# Reading a minibinder's interface with a DUF6129 protein

The target, a bacterial DUF6129 domain-containing protein: MITPELLATVAAAARQDPSAAALRQGFGTLHFTECSEDDISPRYRPALDIDTHLLYLISGASGHCLELTNDPAIATGILIAAKADDE

The starting minibinder, 90 residues long: SEELKVDLRVVRNGDIYTLLFEVTDKKGNESMFIFEKPIESESIEFLEELIRESLKEIIEVYRKEGRDVKLVVKVVPSKGIFNPPVKVDN

In silico complex, binder last:
């Protein structure tokens, strides 16, 4: 379960330091992973946009398997996707 | 069994492989599965075994939903976003 309030709190922290390592220290009950926005299909919509990064919700599918989700009720973590440079 | 197309992206994050599997059925429904695995060997055989283990877990997710699937996997390039954050501030 990731409530809108929890997501906003994570977003505020991510604006200061978007690294998965830093966010794990502040939010030990959530899973954090990171990639580039280019690694995510454009069909998925981020839960939040923080200018430099996109935040996607992830859930535990089984064992070590994580899955992108739009459902905050089952979400257990956040994928932090760095936006591609604007060239 | 139902055939699903899978685009696999392999990203190296320090001492971890991040495996991103984008699974698409013929109707265009999709799921994206993510695995984080410690790099215990630099060999391609090690990576291939991690991929096989991950595919078995994905198949099990579908089986628990009552679906018998066959995954047709294509490895696609990834840009990788994970470099050590080495900055020279002064």
């Amino acid at each position: 379960m990731i409530t809108p309030e929890l997501l906003a709190t994570v977003a505020a922290a991510a604006r200061q330091d978007p690294s998965a390592a830093a966010l794990r220290q502040g939010f030990g009950t959530l899973h954090f992973t990171e990639c580039s926005e280019d690694d995510i299909s454009p069909r998925y919509r981020p839960a939040l946009d923080i200018d430099t990064h996109l935040l996607y919700l992830i859930s535990g599918a089984s064992g070590h398997c994580l899955e992108l989700t739009n459902d905050p009720a089952i979400a257990t973590g956040i994928l932090i996707a760095a936006k591609a440079d604007d060239e | 069994s139902e055939e699903l197309k899978v685009d696999l992206r392999v990203v190296r994050n320090g001492d971890i492989y991040t495996l991103l599997f984008e699974v698409t059925d013929k109707k265009g429904n999709e799921s994206m599965f993510i695995f984080e695995k410690p790099i215990e060997s630099e060999s391609i055989e090690f990576l291939e075994e991690l991929i096989r283990e991950s595919l078995k877990e994905i198949i099990e997710v579908y089986r628990k939903e009552g679906r018998d699937v066959k995954l047709v996997v294509k490895v696609v390039p990834s840009k990788g976003i994970f470099n050590p954050p080495v900055k020279v501030d002064n």

The site spans the target's strand residues His31 to Cys35 and Ala61 to Leu68, the latter stretch interrupted by a short loop carrying His64. It also takes in the acidic pair Asp38 and Asp39 and a loop from Ile40 to Tyr44. The binder's third strand pairs with the backbone of target Leu66 and Leu68.

All structures and outcomes here are computed predictions, not measurements. Each mutant is made from and compared with the working design, the best sequence up to that point.

## R9W

Binder Arg9, on the first strand, rests against target Asp39. How does R9W affect the thermodynamic favourability of binding?

It is predicted to drop steeply, so Arg9 stays. The mutant cannot be placed reliably on the target, but a bulky, neutral ring is plausibly a poor substitute for a positive charge beside aspartate.

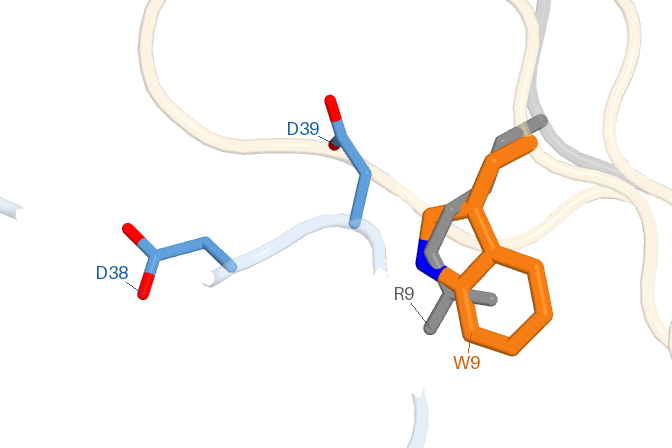
R9W beside target Asp38 and Asp39, with the old side chain in gray, the new one in orange and target residues in blue. Here and below, any dashes link polar atoms that lie close in one sampled model; the description keeps to bonds found in a majority of the models.

## V61F

Val61, on the binder's helix, grazes target Ala61 and Ser62. Where does the V61F mutant land relative to the working design?

Below it in predicted binding, so valine is kept. The bound arrangement is uncertain, though there may be too little room here for a phenyl ring.

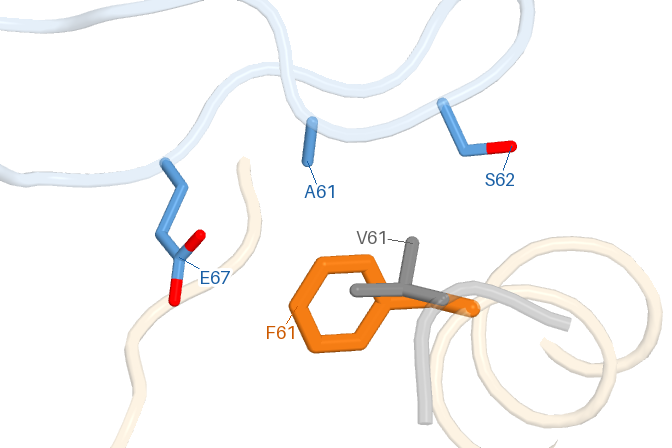
V61F with target Ala61, Ser62 and Glu67.

## F82Y

Phe82 sits in a binder loop and makes no lasting contact with the target. Is there any binding benefit from F82Y?

Neither benefit nor harm is predicted, and the mutation is not carried forward. Tyrosine also stays out of steady contact, so its added hydroxyl probably has nothing on the target to engage.

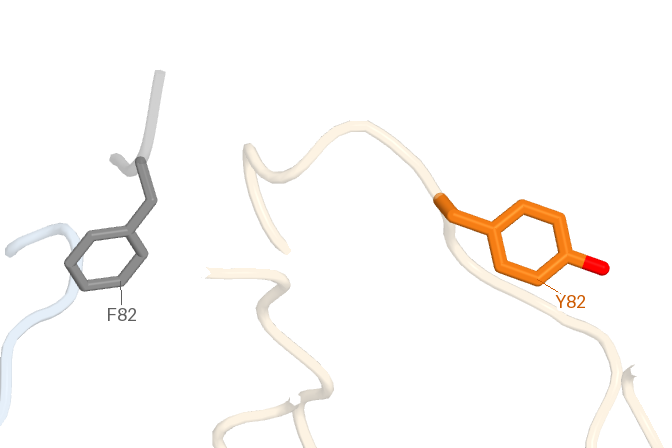
F82Y, with the old binder laid onto the new pose and no target residue near enough to draw.

## R9Q

R9Q puts glutamine in place of the binder arginine that leans on target Asp39. Is it likely to strengthen binding?

No, it is predicted to weaken it, and Arg9 remains. There is no dependable bound model to inspect. Since both a polar amide and an aromatic ring fall short here, the missing positive charge is a likely common cause.

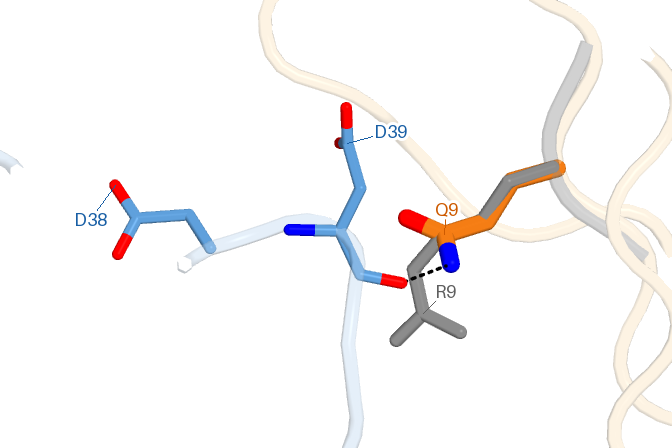
R9Q with target Asp38 and Asp39.

## F33V

Phe33, on the binder's third strand, lies against target Ala61, Cys65 and Glu67. Would the F33V mutant bind less well than the working design?

Yes, it is expected to bind less well, so the ring stays. Its contacts cannot be read with confidence. Valine suits a strand, but it is probably too short to cover the surface that phenylalanine does.

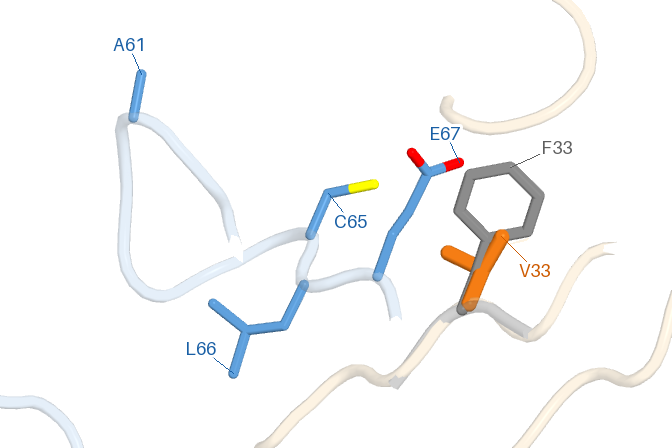
F33V with target Ala61, Cys65, Leu66 and Glu67.

## V11R

Binder Val11, on the first strand, only just reaches target Asp39. What does V11R do to the favourability of binding?

It goes up in the prediction, and V11R joins the working design. Arg11 lies against target Cys35 and forms a salt bridge with Asp39. The gain likely comes from a longer side chain that both covers surface and delivers a complementary charge.

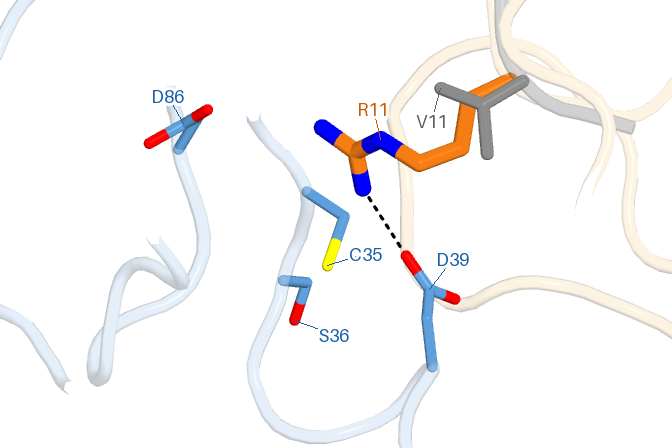
V11R with target Cys35, Ser36, Asp39 and Asp86.

## I34Y and E57N

Binder Ile34, on the third strand, pairs backbone to backbone with target Leu66 and nestles against Leu68. Glu57, on the binder's helix, brushes target Ser62 and Cys65. Where does a mutant with both I34Y and E57N land?

Far below the working design in predicted binding, so neither mutation is kept. No trustworthy complex emerges. Tyrosine might crowd the paired strands, but its effect cannot be separated from that of E57N.

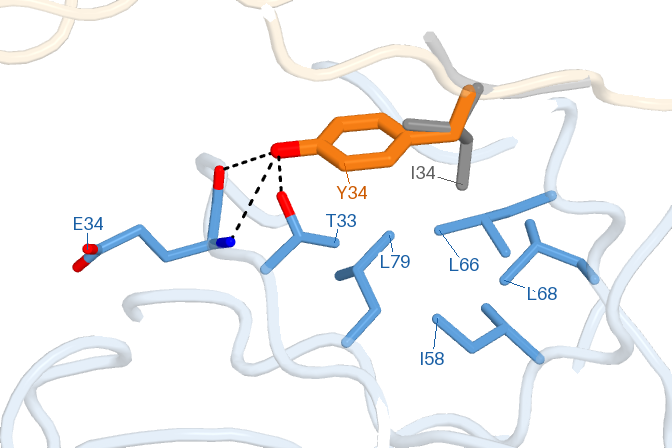
I34Y with target Thr33, Ile58, Leu66, Leu68 and Leu79.

## I34R

I34R changes only the binder isoleucine that meets target Leu66 and Leu68. Does it bring any binding benefit?

None. It is a large predicted liability, and Ile34 stays. The mutant's placement is unresolved, but burying a long, charged side chain beside leucines would be costly and could disturb the strand pairing.

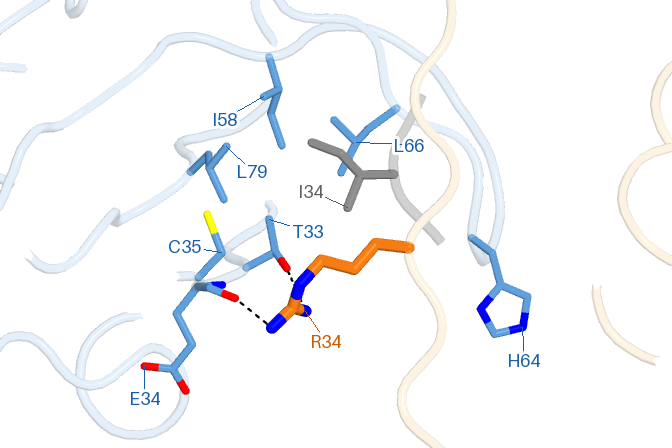
I34R with target Thr33, Cys35, Ile58, His64 and Leu66.

## L20N

Leu20, on the binder's second strand, sits against target Cys35 and Asp39. Is L20N likely to strengthen binding?

No, the prediction is much weaker binding, so leucine is retained. The model settles on no clear complex. Asparagine is not much smaller than leucine, which suggests that this position needs a nonpolar surface, either for the interface or for the binder's own sheet.

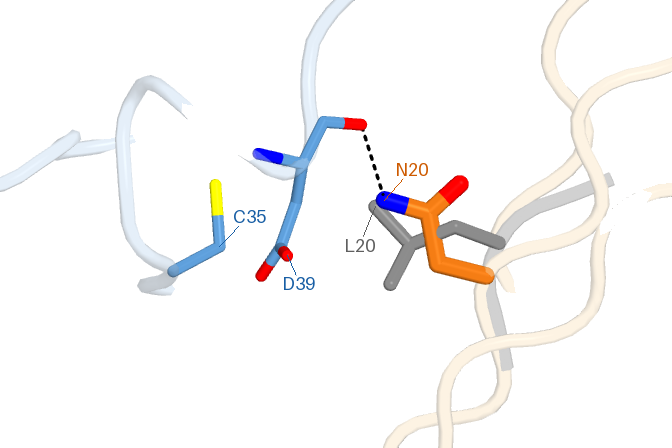
L20N with target Cys35 and Asp39.

## K37E

Binder Lys37, on the third strand, makes glancing contact with target His64. Would the K37E mutant bind less well than the working design?

No, it is predicted to bind better, and K37E is carried forward alongside V11R. In this model Glu37 also only skims the histidine, so the contacts do not explain the gain.

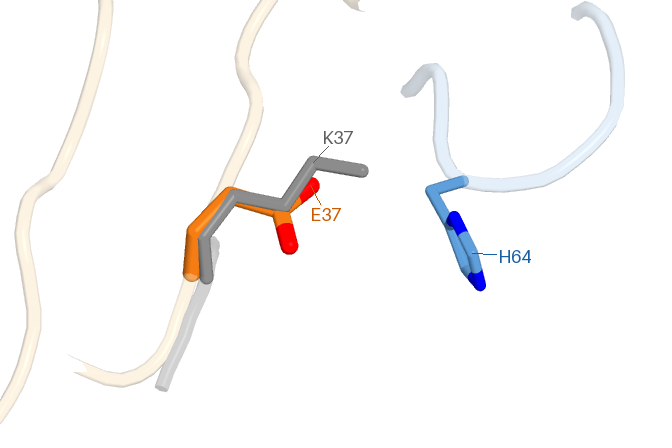
K37E with target His64.

## R11Q

Binder Arg11 now lies against target Cys35 and Asp39, with a salt bridge to the latter. How does R11Q affect the favourability of binding?

The computed favourability goes down, so Arg11 stays. Gln11 still touches target Cys35 but offers Asp39 only a neutral hydrogen bond, and binder Leu20 loses contact with that aspartate. New hydrogen bonds from binder Glu30 and Glu36 do not make up the difference. Arginine outranks both valine and glutamine, which suggests that charge matters as well as reach.

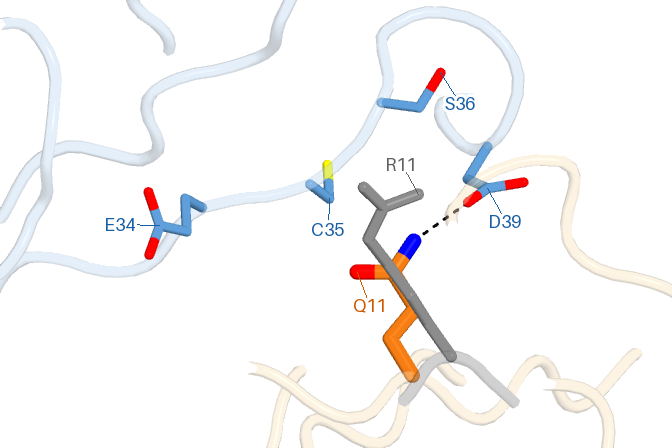
R11Q with target Glu34, Cys35, Ser36 and Asp39.

## E22L and E36D

Binder Glu22, on the second strand, lightly touches target Ser41 and Tyr44. Binder Glu36, on the third, rests on target Thr33 and hydrogen-bonds to it. Where do E22L and E36D together land relative to the working design?

Far above it in predicted binding, and both are adopted. Leu22 settles against target Ser41, while Asp36 keeps the hydrogen bond to Thr33, which binder Ile34 now touches too. Binder Glu30 trades its salt bridge with target Arg43 for hydrogen bonds to Ser41 and Tyr44, and binder Leu20 slips off target Asp39.

Removing a negative charge near the target's acidic patch may help, as may a shorter side chain at position 36, but neither mutation can be credited alone.

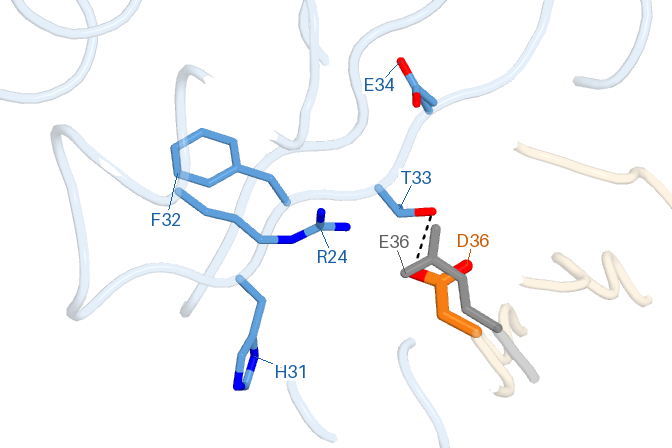
E36D with target Arg24, His31, Phe32, Thr33 and Glu34.

## D36I

Binder Asp36 hydrogen-bonds to target Thr33. Is there any binding benefit from D36I?

Yes, a predicted benefit, and isoleucine enters the working design. Ile36 fits against target Thr33 and Leu66, while binder Thr18 now touches and hydrogen-bonds to that threonine. Nearby, binder Leu20 shifts from target Cys35 to Asp39, binder Ile34 leaves target Thr33, and binder Asn13 loses its bond to the backbone of target Glu34.

Position 36 seems to gain more from compact nonpolar packing than from an acid, perhaps because a neighbour can supply the hydrogen bond.

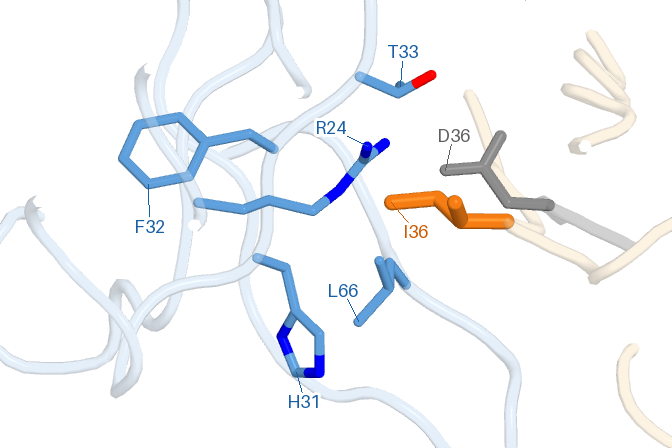
D36I with target Arg24, His31, Phe32, Thr33 and Leu66.

## I36F

I36F enlarges the binder side chain that now sits against target Thr33 and Leu66. Is it likely to strengthen binding?

No, it is expected to weaken it greatly, so Ile36 stays. Phe36 touches the same residues, but binder Thr18 loses its hold on target Thr33, and binder Arg9 loses a salt bridge with target Asp39. Binder Glu57 does gain a hydrogen bond to target His64. The ring probably shifts the sheet out of position, so shape appears to count as well as hydrophobicity.

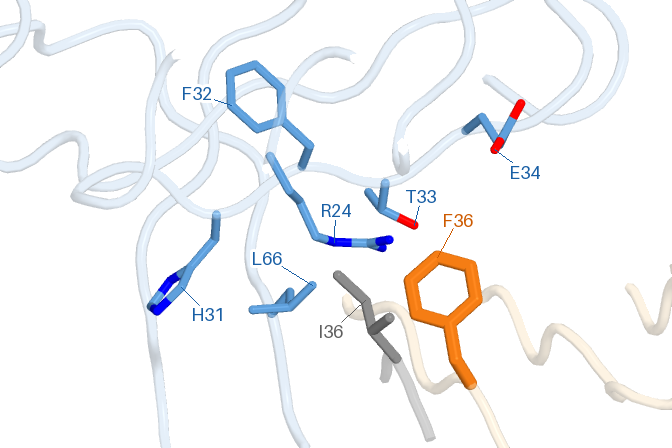
I36F with target Arg24, His31, Thr33, Glu34 and Leu66.

## G28W

Binder Gly28, early in the third strand, hydrogen-bonds through its backbone to target Arg43. Would the G28W mutant bind less well than the working design?

Yes, much less well by prediction, and glycine is kept. Trp28 finds no lasting partner on the target. Binder Thr18 and Leu20 also lose contact with target Thr33 and Asp39 respectively, although binder Ile34 gains contact with target Leu66. Glycine may permit a backbone shape or close approach that tryptophan cannot.

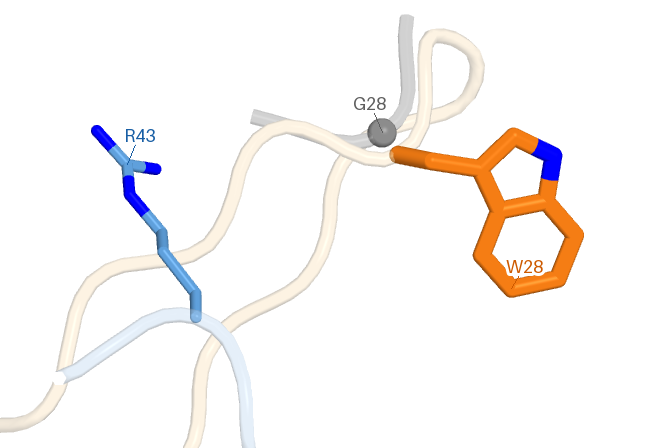
G28W with target Arg43.

## F35T

Phe35, on the binder's third strand, covers target His64 and Cys65. How is the favourability of binding affected by F35T?

It is predicted to go down, so Phe35 remains. Thr35 reaches only the histidine, while binder Glu57 comes against the cysteine. Binder Glu37 and Lys79 lose their packing with target His64 and Asp38 respectively. A small polar side chain probably cannot replace the ring's broad face.

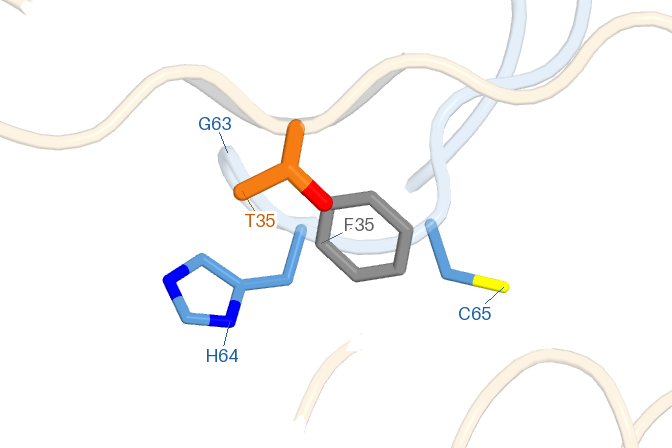
F35T with target Gly63, His64 and Cys65.

## V11R, E22L, E36I and K37E together

The best design overall carries these mutations, with position 36 reaching isoleucine by way of aspartate. Its predicted binding is far better than that of the start, and its interface is modelled with confidence.

Its sequence: SEELKVDLRVRRNGDIYTLLFLVTDKKGNESMFIFIEPIESESIEFLEELIRESLKEIIEVYRKEGRDVKLVVKVVPSKGIFNPPVKVDN

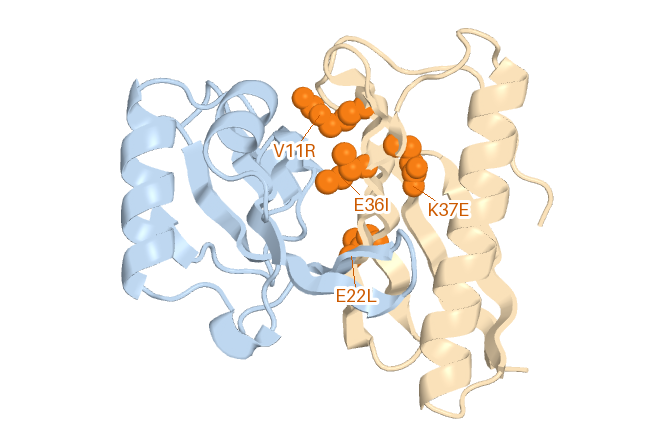
The whole final complex, with the target in pale blue, the binder in pale orange and side chains that differ from the start as orange spheres.

## What does this target want from a binder?

The predictions favor a nonpolar binder strand whose Met32 and Ile34 pair with the backbone of target Leu68 and Leu66. Along it, they prefer aromatic rings at binder positions 33 and 35, around target Cys65, and a compact, branched isoleucine at 36, against target Thr33 and Leu66.

At the acidic patch they favor positive charge: binder Arg9 and Arg11 form salt bridges with target Asp39, and binder Lys79 with target Asp38. On the binder's second strand, Thr18 hydrogen-bonds to target Thr33, and Leu20 and Leu22 provide nonpolar contact, although Leu22 is tested only in combination. Glutamate is preferred to lysine at binder position 37, and in the final model it hydrogen-bonds to target His64.

The predictions argue against neutral replacements for the binder's arginines at 9 and 11, polar or charged residues at 20 and 34, small side chains at 33 and 35, and bulky rings in place of Gly28, Ile36 or Val61.